# Tuning a nanobody against RNA 2',3'-cyclic phosphodiesterase

The target is a bacterial RNA 2',3'-cyclic phosphodiesterase.

Target sequence: MNESLRLFFAIEVPEETRNEIARFGETLDRSWKPSRPGQLHITLAFMGAVPPEELEKVMKAGEEAASRLAGFSVSLSDTEVFPETGEPRVLYAQVDGGQPLFDLATNLRQQLASLADNKKVKPHLTLARNRGVRSARRVLRKFRGNWEVAEFVLFKSVLTSDGANHEALQRFKLSGTAG

Starting nanobody: QVQLQESGGGLVQAGGSLRLSCAASGRTSSIDYMGWYRQAPGKEREFVATINRGGGALYADSVKGRFTISRDNAKNTVYLQMNSLKPEDTAVYYCAAVDDDDPYFDGAGEDDYAYWGQGTQVTVSS

Predicted structure:
């Protein structure tokens, strides 16, 4: 039986930064459901329904993108909410990885245009989601997180009643030449 | 905003078929993913099927081969064709949708869906 795969490429968050975010999550009021530390990631490309026969194409796109880019730095900055007006649904940290981060996400999405979402590239780290209450409040915080990205991961996502579970299928080391 | 209205539920004998519809109204040009979830009495709500704008579909293991999700983008409507129905398919079926302009959707299950319908009852008798 052919089962479509729910896949995404992402950058993992280092343990120190995950711990900082976990401590922040403990300070949120009950209107917010904090992200689980093991699920923290920065999405590069999301592919909601990939036929299994296309998995090799996805793997090759990861290898090609990794070969074009050297490792680069990312940092977290201010918190924000989405949508910016009305009732917020997502509390996130902005991610600054410069042109390299944007190029990596764009490259993957362009190679996989028939499979990946056409959403705008907007690097972010989801911190919490609104539990469905009107009174969820914007929370201001500036994180110290700063690290070098040397690889990214292809994850398989499985939807359960408790949310999505992520399984790493492959890791791709950035092996390009610094320009 | 977007409103979702399910229809097509009802009572059917085991082995029978039903076709659910979910019509979206409002700012429907912003809809990307649409899907179906269900909740049986005394159980947690569970994933049934999802479909993206391009027609890529994903199914729960329990319904594969029996249920088919499809969508008509011109009508802003998603369908769930349910064949070979079993008593364990008895549940309230909910339609859900995600905005196309939500760059923060990362596939984290039902928490990602911004819009939900009120549900339609499907009852499968033995």
């Amino acid at each position: 039986m052919n089962e479509s795969l729910r896949l995404f490429f992402a950058i993992e968050v280092p343990e120190e930064t995950r711990n900082e975010i976990a401590r922040f999550g403990e300070t949120l009021d009950r209107s917010w459901k904090p992200s689980r530390p093991g699920q923290l990631h920065i999405t590069l490309a999301f592919m909601g329904a990939v036929p299994p026969e296309e998995l090799e194409k996805v793997m090759k796109a990861g290898e090609e993108a990794a070969s074009r880019l050297a490792g680069f730095s990312v940092s977290l900055s201010d918190t924000e909410v989405f949508p910016e007006t009305g009732e917020p649904r997502v509390l996130y940290a902005q991610v600054d990885g410069g042109q390299p981060l944007f190029d990596l996400a764009t490259n993957l999405r362009q190679q996989l245009a028939s499979l990946a979402d056409n959403k705008k590239v907007k690097p972010h780290l989801t911190l919490a989601r609104n539990r469905g209450v009107r009174s969820a409040r914007r929370v201001l915080r500036k994180f110290r997180g700063n690290w070098e990205v040397a690889e990214f991961v292809l994850f398989k996502s499985v939807l359960t009643s408790d949310g999505a579970n992520h399984e790493a299928l492959q890791r791709f080391k950035l092996s390009g030449t610094a320009g | 905003q977007v409103q979702l209205q399910e229809s097509g539920g009802g009572l059917v004998q085991a082995g029978g078929s039903l076709r659910l519809s979910c019509a979206a109204s409002g700012r429907t040009s912003s809809i990307d993913y649409m899907g179906w979830y269900r909740q049986a009495p005394g159980k947690e709500r569970e994933f049934v099927a999802t479909i993206n704008r391009g027609g890529g579909a994903l199914y729960a293991d329990s319904v594969k081969g029996r249920f088919t999700i499809s969508r008509d983008n011109a009508k802003n409507t998603v369908y769930l064709q349910m064949n070979s129905l079993k008593p364990e398919d008895t549940a309230v079926y909910y339609c859900a949708a995600v905005d196309d302009d939500d760059p923060y959707f990362d596939g984290a299950g039902e928490d990602d869906y911004a819009y939900w319908g009120q549900g339609t009852q499907v009852t499968v008798s033995s």

All structures and binding outcomes described here are computed, not measured.

## Round 1: G56M/D112L

In the nanobody, G56 in CDR2 grazes target A49, and D112 in CDR3 forms a salt bridge with target R129. What does G56M/D112L do to the strength of the complex?

Result: It is predicted to weaken it, so the starting design remains the current lead. No reliable pose emerges, but leucine cannot keep the salt bridge, which may contribute.

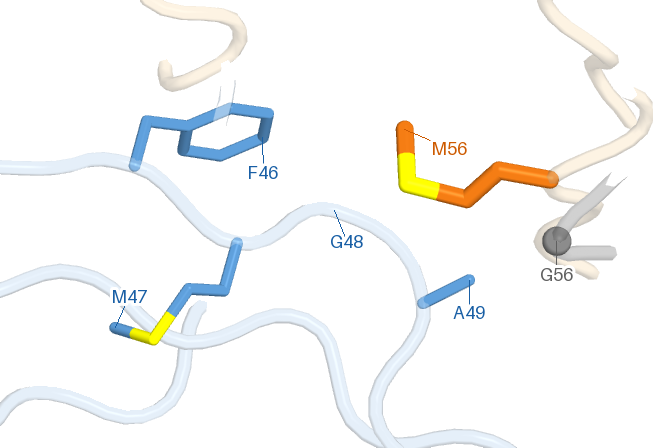
G56M near target F46, M47, G48 and A49, with the old residue gray, the new one orange and the target blue. These views use one predicted model apiece and draw its polar contacts as dashes; the description keeps to bonds found in a majority of the models.

## Round 2: G56M/D102N

D102 in CDR3 rests against target F82 and pairs with R89. Would a variant combining D102N with G56M bind less well than the current lead?

Result: Yes, less well, by prediction. The pose is uncertain, and either the lost charge or the bulk replacing glycine could be responsible.

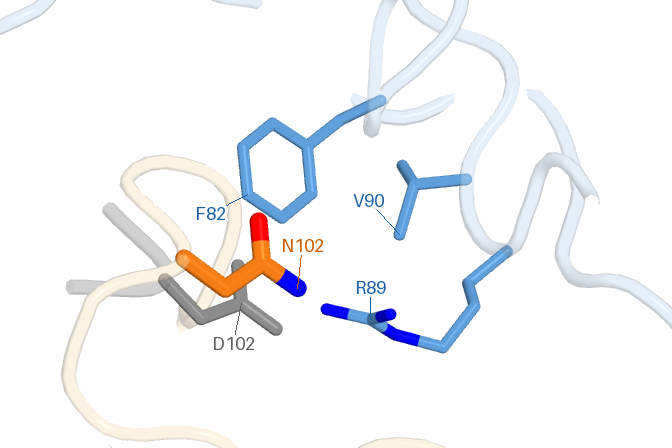
D102N beside target F82, R89 and V90.

## Round 3: D102M/G109I

D102, the partner of target R89, becomes hydrophobic, as does G109 in CDR3, which skims target R6, L159 and A164. Should we expect D102M/G109I to leave binding intact, or change it?

Result: Expect a change for the worse. The variant cannot be placed with confidence, though a second setback with a neutral residue at 102 suggests its charge is useful.

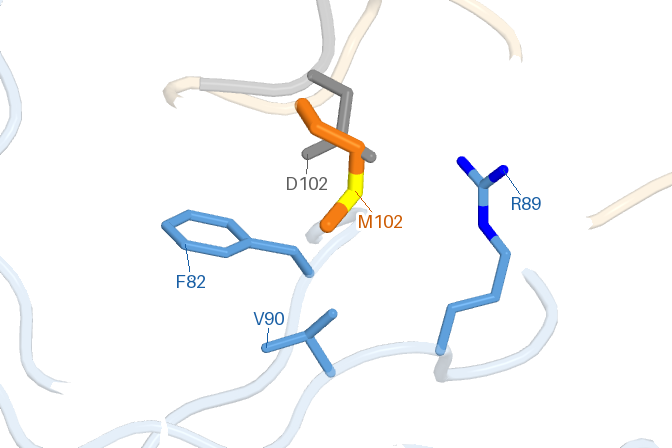
D102M beside target F82, R89 and V90.

## Round 4: G54D/L58D/F105Y

In CDR2, G54 has no steady partner and L58 lies against target S4 and R6. F105 in CDR3 contacts target F46 and K119. Does G54D/L58D/F105Y bind more tightly than the current lead?

Result: No; predicted binding is far weaker. Without a dependable pose, contacts cannot show whether the new acids or the added hydroxyl are at fault.

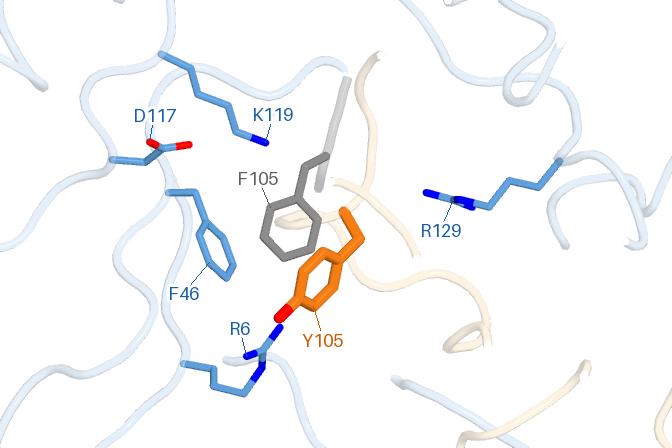
F105Y among target R6, F46, D117, K119 and R129.

## Round 5: Y33F/D102M/D106M

Y33 in CDR1 touches target F46 and hydrogen-bonds to the G48 backbone, while D102 and D106 in CDR3 pair with target R89 and R129. What does Y33F/D102M/D106M do to the complex?

Result: It weakens the modelled binding and leaves the pose unresolved. Removing a hydroxyl and both charges plausibly sacrifices those polar interactions.

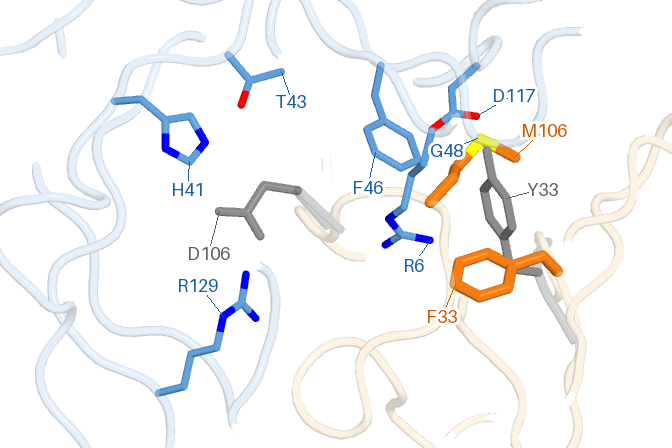
D106M and Y33F, laid onto the earlier design's pose, near target H41, T43, F46, G48 and R129.

## Round 6: D32N/V98I

D32 in CDR1 pairs with target K119 but sits near the like-charged D117. V98 in CDR3 makes no lasting target contact. Would D32N/V98I bind less well than the current lead?

Result: Yes, the prediction is weaker binding, with no trustworthy pose. The lost attraction may outweigh the relieved repulsion, or isoleucine may disturb the loop.

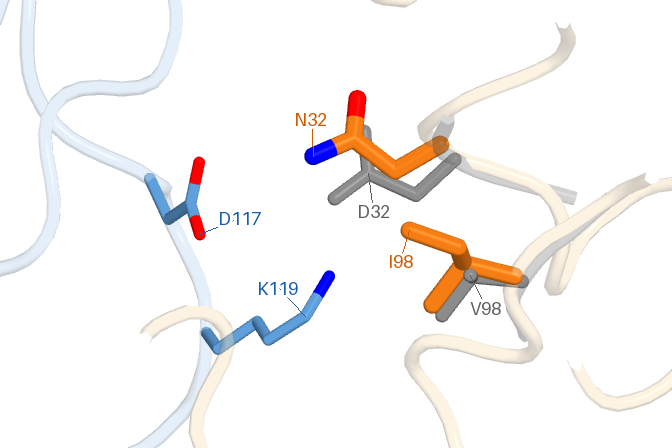
D32N and V98I, laid onto the earlier design's pose, near target D117 and K119.

## Round 7: F105Q/A108V

F105 leans on target F46 and K119, while A108 in CDR3 only brushes target R6 and A164. Should F105Q/A108V leave binding intact, or change it?

Result: Computed binding changes for the worse. No clear pose explains why, though losing aromatic packing against target F46 is a reasonable guess.

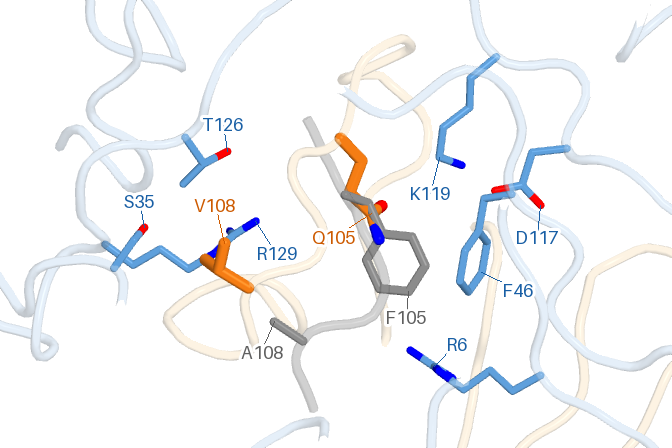
A108V and F105Q, laid onto the earlier design's pose, near target R6, F46, K119 and R129.

## Round 8: L58N/Y104F/A108D

Y104 in CDR3 sits among target F82, Y92, K122 and H124, hydrogen-bonding to Y92 and K122. L58 contacts target S4 and R6, and A108 scarcely reaches target R6 and A164. Does L58N/Y104F/A108D bind more tightly than the current lead?

Result: Yes, it is predicted to bind far more tightly, and it becomes the current lead. N58 adds a hydrogen bond to the target's S4 backbone. F104 keeps its neighbors, gains target V90 and bonds through its backbone to R129. D108 forms a salt bridge with that arginine, and D106 gains bonds to target H41 and H124. Better ring packing and an acid on a basic surface may both help, but no mutation is tested alone.

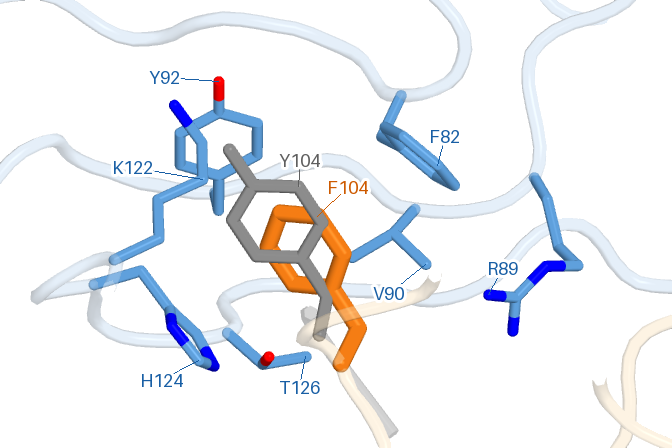
Y104F among target F82, V90, Y92, K122 and H124.

## Round 9: Y33K/A57Y/D101N

Y33 lies against target F46 and G48, the backbone of A57 in CDR2 bonds to target S4, and D101 in CDR3 grazes target F82. What does Y33K/A57Y/D101N do to the strength of the complex?

Result: It greatly weakens it, by prediction, and no pose is convincing. Losing the ring at 33 or crowding position 57 could be the cause.

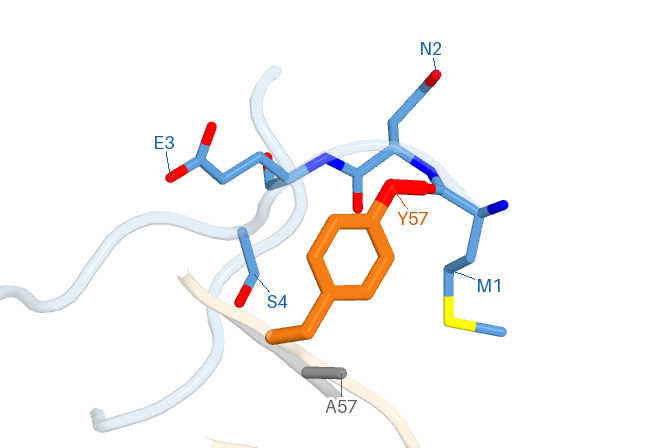
A57Y beside target M1, N2, E3 and S4.

## Round 10: D106E/A114P

D106 bonds to target H41, T43, H124 and T126 and pairs with R129. A114, late in CDR3, touches target R89. Would D106E/A114P bind less well than the current lead?

Result: No, it is expected to bind better, and both mutations are kept. E106 bonds to target R6, H41 and T43 and lies against F46. D108 now pairs with target R6, and P114 retains the contact with target R89. The longer acid may reseat the loop while proline stiffens it.

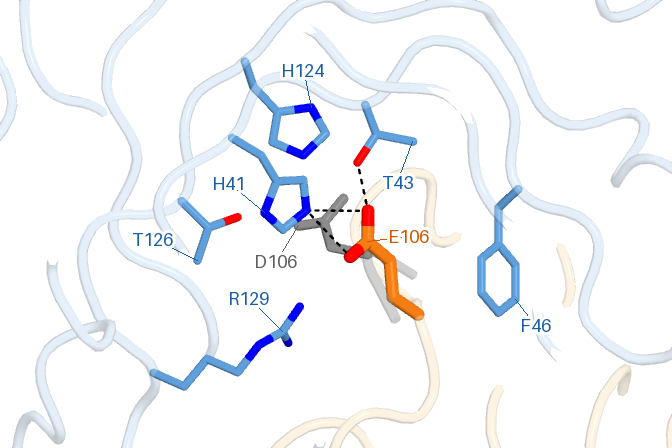
D106E among target H41, T43, F46, H124, T126 and R129.

## Round 11: Y33W/N58L/P114A

Y33 now only skims target F46, G48 and D117. N58 touches target R6 and bonds to the G48 backbone, while P114 meets target R89. Should we expect Y33W/N58L/P114A to preserve binding, or change it?

Result: Expect a change for the worse. W33 settles against target F46 and G48, L58 against target S4, R6 and A49, and A114 against target R89. The added packing may not repay the loss of asparagine's hydrogen bond or proline's rigidity.

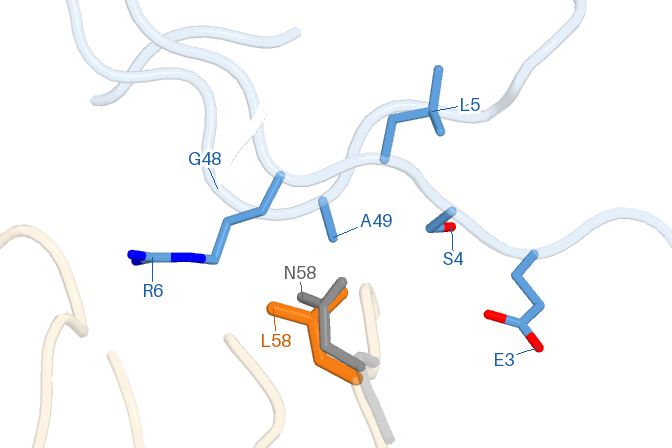
N58L near target S4, R6, G48 and A49.

## Round 12: F104Y/D108A

F104 nestles among target F82, V90, Y92, K122 and H124. D108 pairs with target R6, touches A164 and bonds to H166. Does F104Y/D108A bind more tightly than the current lead?

Result: No; modelled binding is much weaker. Y104 bonds to target Y92 but loses V90, K122 and R129. A108 makes only a backbone bond with target A164. Poorer ring packing and the missing salt bridge may both count.

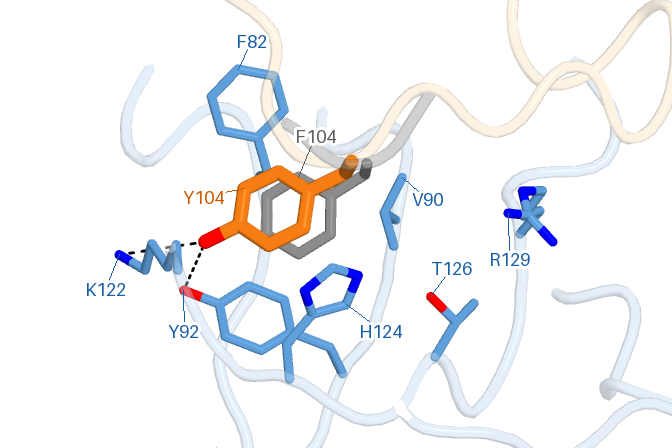
F104Y among target F82, V90, Y92, K122, H124 and R129.

## Round 13: D108G/P114I

D108, which engages target R6 and H166, loses its side chain, and P114 beside target R89 becomes isoleucine. What does D108G/P114I do to the complex?

Result: It sharply lowers its predicted strength. I114 still meets target R89, whereas G108 hardly reaches target R6, L159 and A164, making the missing acid the likelier cause.

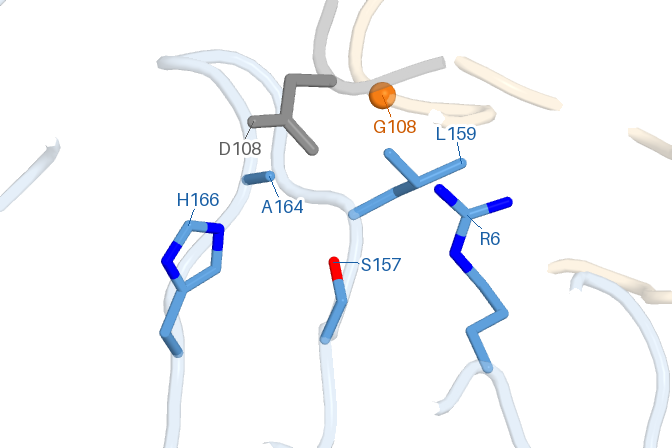
D108G near target R6, S157, L159, A164 and H166.

## Round 14: G107Y/D108G

G107 in CDR3 bonds through its backbone to target R6, the arginine that pairs with the nanobody's D108. Would G107Y/D108G bind less well than the current lead?

Result: Yes, far less well, as computed. Y107 keeps that bond, adds one to the target's Q39 backbone and contacts H41, A164 and H166. G108 makes only glancing contact. The ring apparently cannot replace the acid, and may itself displace the loop.

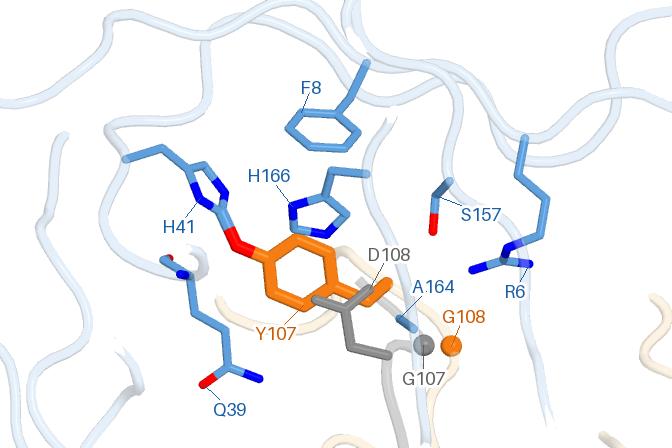
G107Y and D108G near target R6, Q39, H41, A164 and H166.

## Round 15: D108A/P114A

D108, facing target R6 and H166, and P114, against target R89, both return to alanine. Should D108A/P114A leave binding intact, or change it?

Result: Predicted binding becomes much worse. A114 still touches target R89, but A108 offers only a backbone bond to target A164. Every variant that removes D108 suffers heavily, which points to its carboxylate, although it is never changed alone.

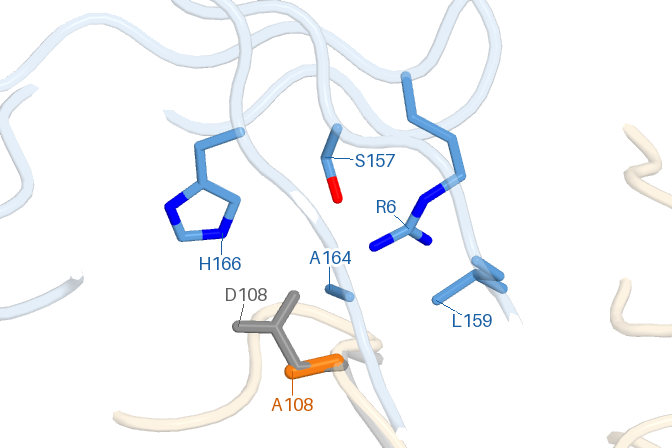
D108A near target R6, S157, L159, A164 and H166.

## Round 16: G54R/D112E

G54 has no stable target contact, while D112 lies against target R129 in a salt bridge. Does G54R/D112E bind more tightly than the current lead?

Result: Yes, it is predicted to bind more tightly, and it becomes the current lead. R54 bonds to the backbones of target A113 and A116 and touches S114. E112 preserves the bridge to target R129. Arginine's reach toward backbone carbonyls probably helps, though glutamate may share the credit.

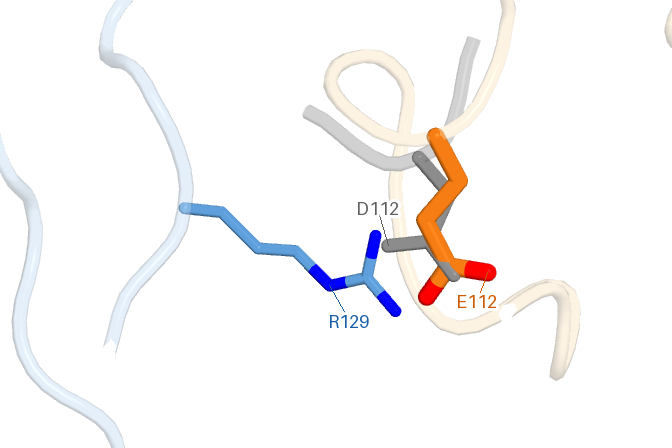
D112E beside target R129.

## The resulting design

The best design carries G54R/L58N/Y104F/D106E/A108D/D112E/A114P. It has a confidently modelled interface and is predicted to bind far better than the starting nanobody.

Final sequence: QVQLQESGGGLVQAGGSLRLSCAASGRTSSIDYMGWYRQAPGKEREFVATINRRGGANYADSVKGRFTISRDNAKNTVYLQMNSLKPEDTAVYYCAAVDDDDPFFEGDGEDEYPYWGQGTQVTVSS

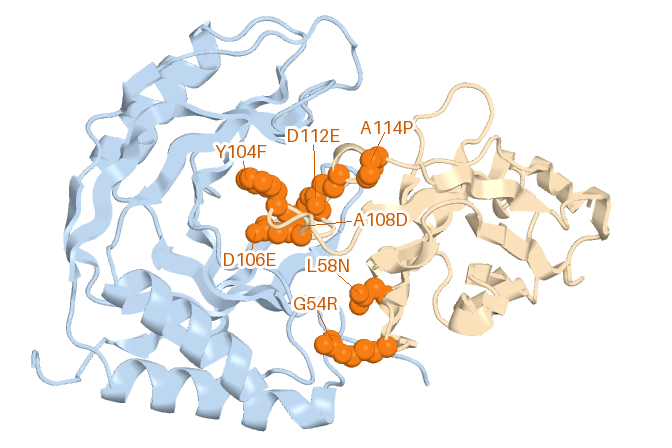
The final complex, with the target pale blue, the nanobody pale orange and the changed side chains as orange spheres.

## What this target wants from a binder

The predictions favor a CDR3 that offers acids to the target's arginines: D102 for target R89, E112 for target R129 and, with the most support, D108 for target R6, S157 and H166. They also favor a longer acid at 106, facing target H41 and T43, together with proline at 114.

Between these acids, the preferred design presents phenylalanines, with F104 among target F82, V90, Y92 and H124, and F105 against target F46. Outside CDR3, it keeps Y33 against target F46 and G48, a polar asparagine at 58, and a long hydrogen-bond donor at 54.

The predictions argue against neutralizing the acids at 102, 106, 108 and 112, replacing Y33 or F105, or trading polar contacts for hydrophobic bulk. Because the mutations always come in groups, each single-position preference remains an inference.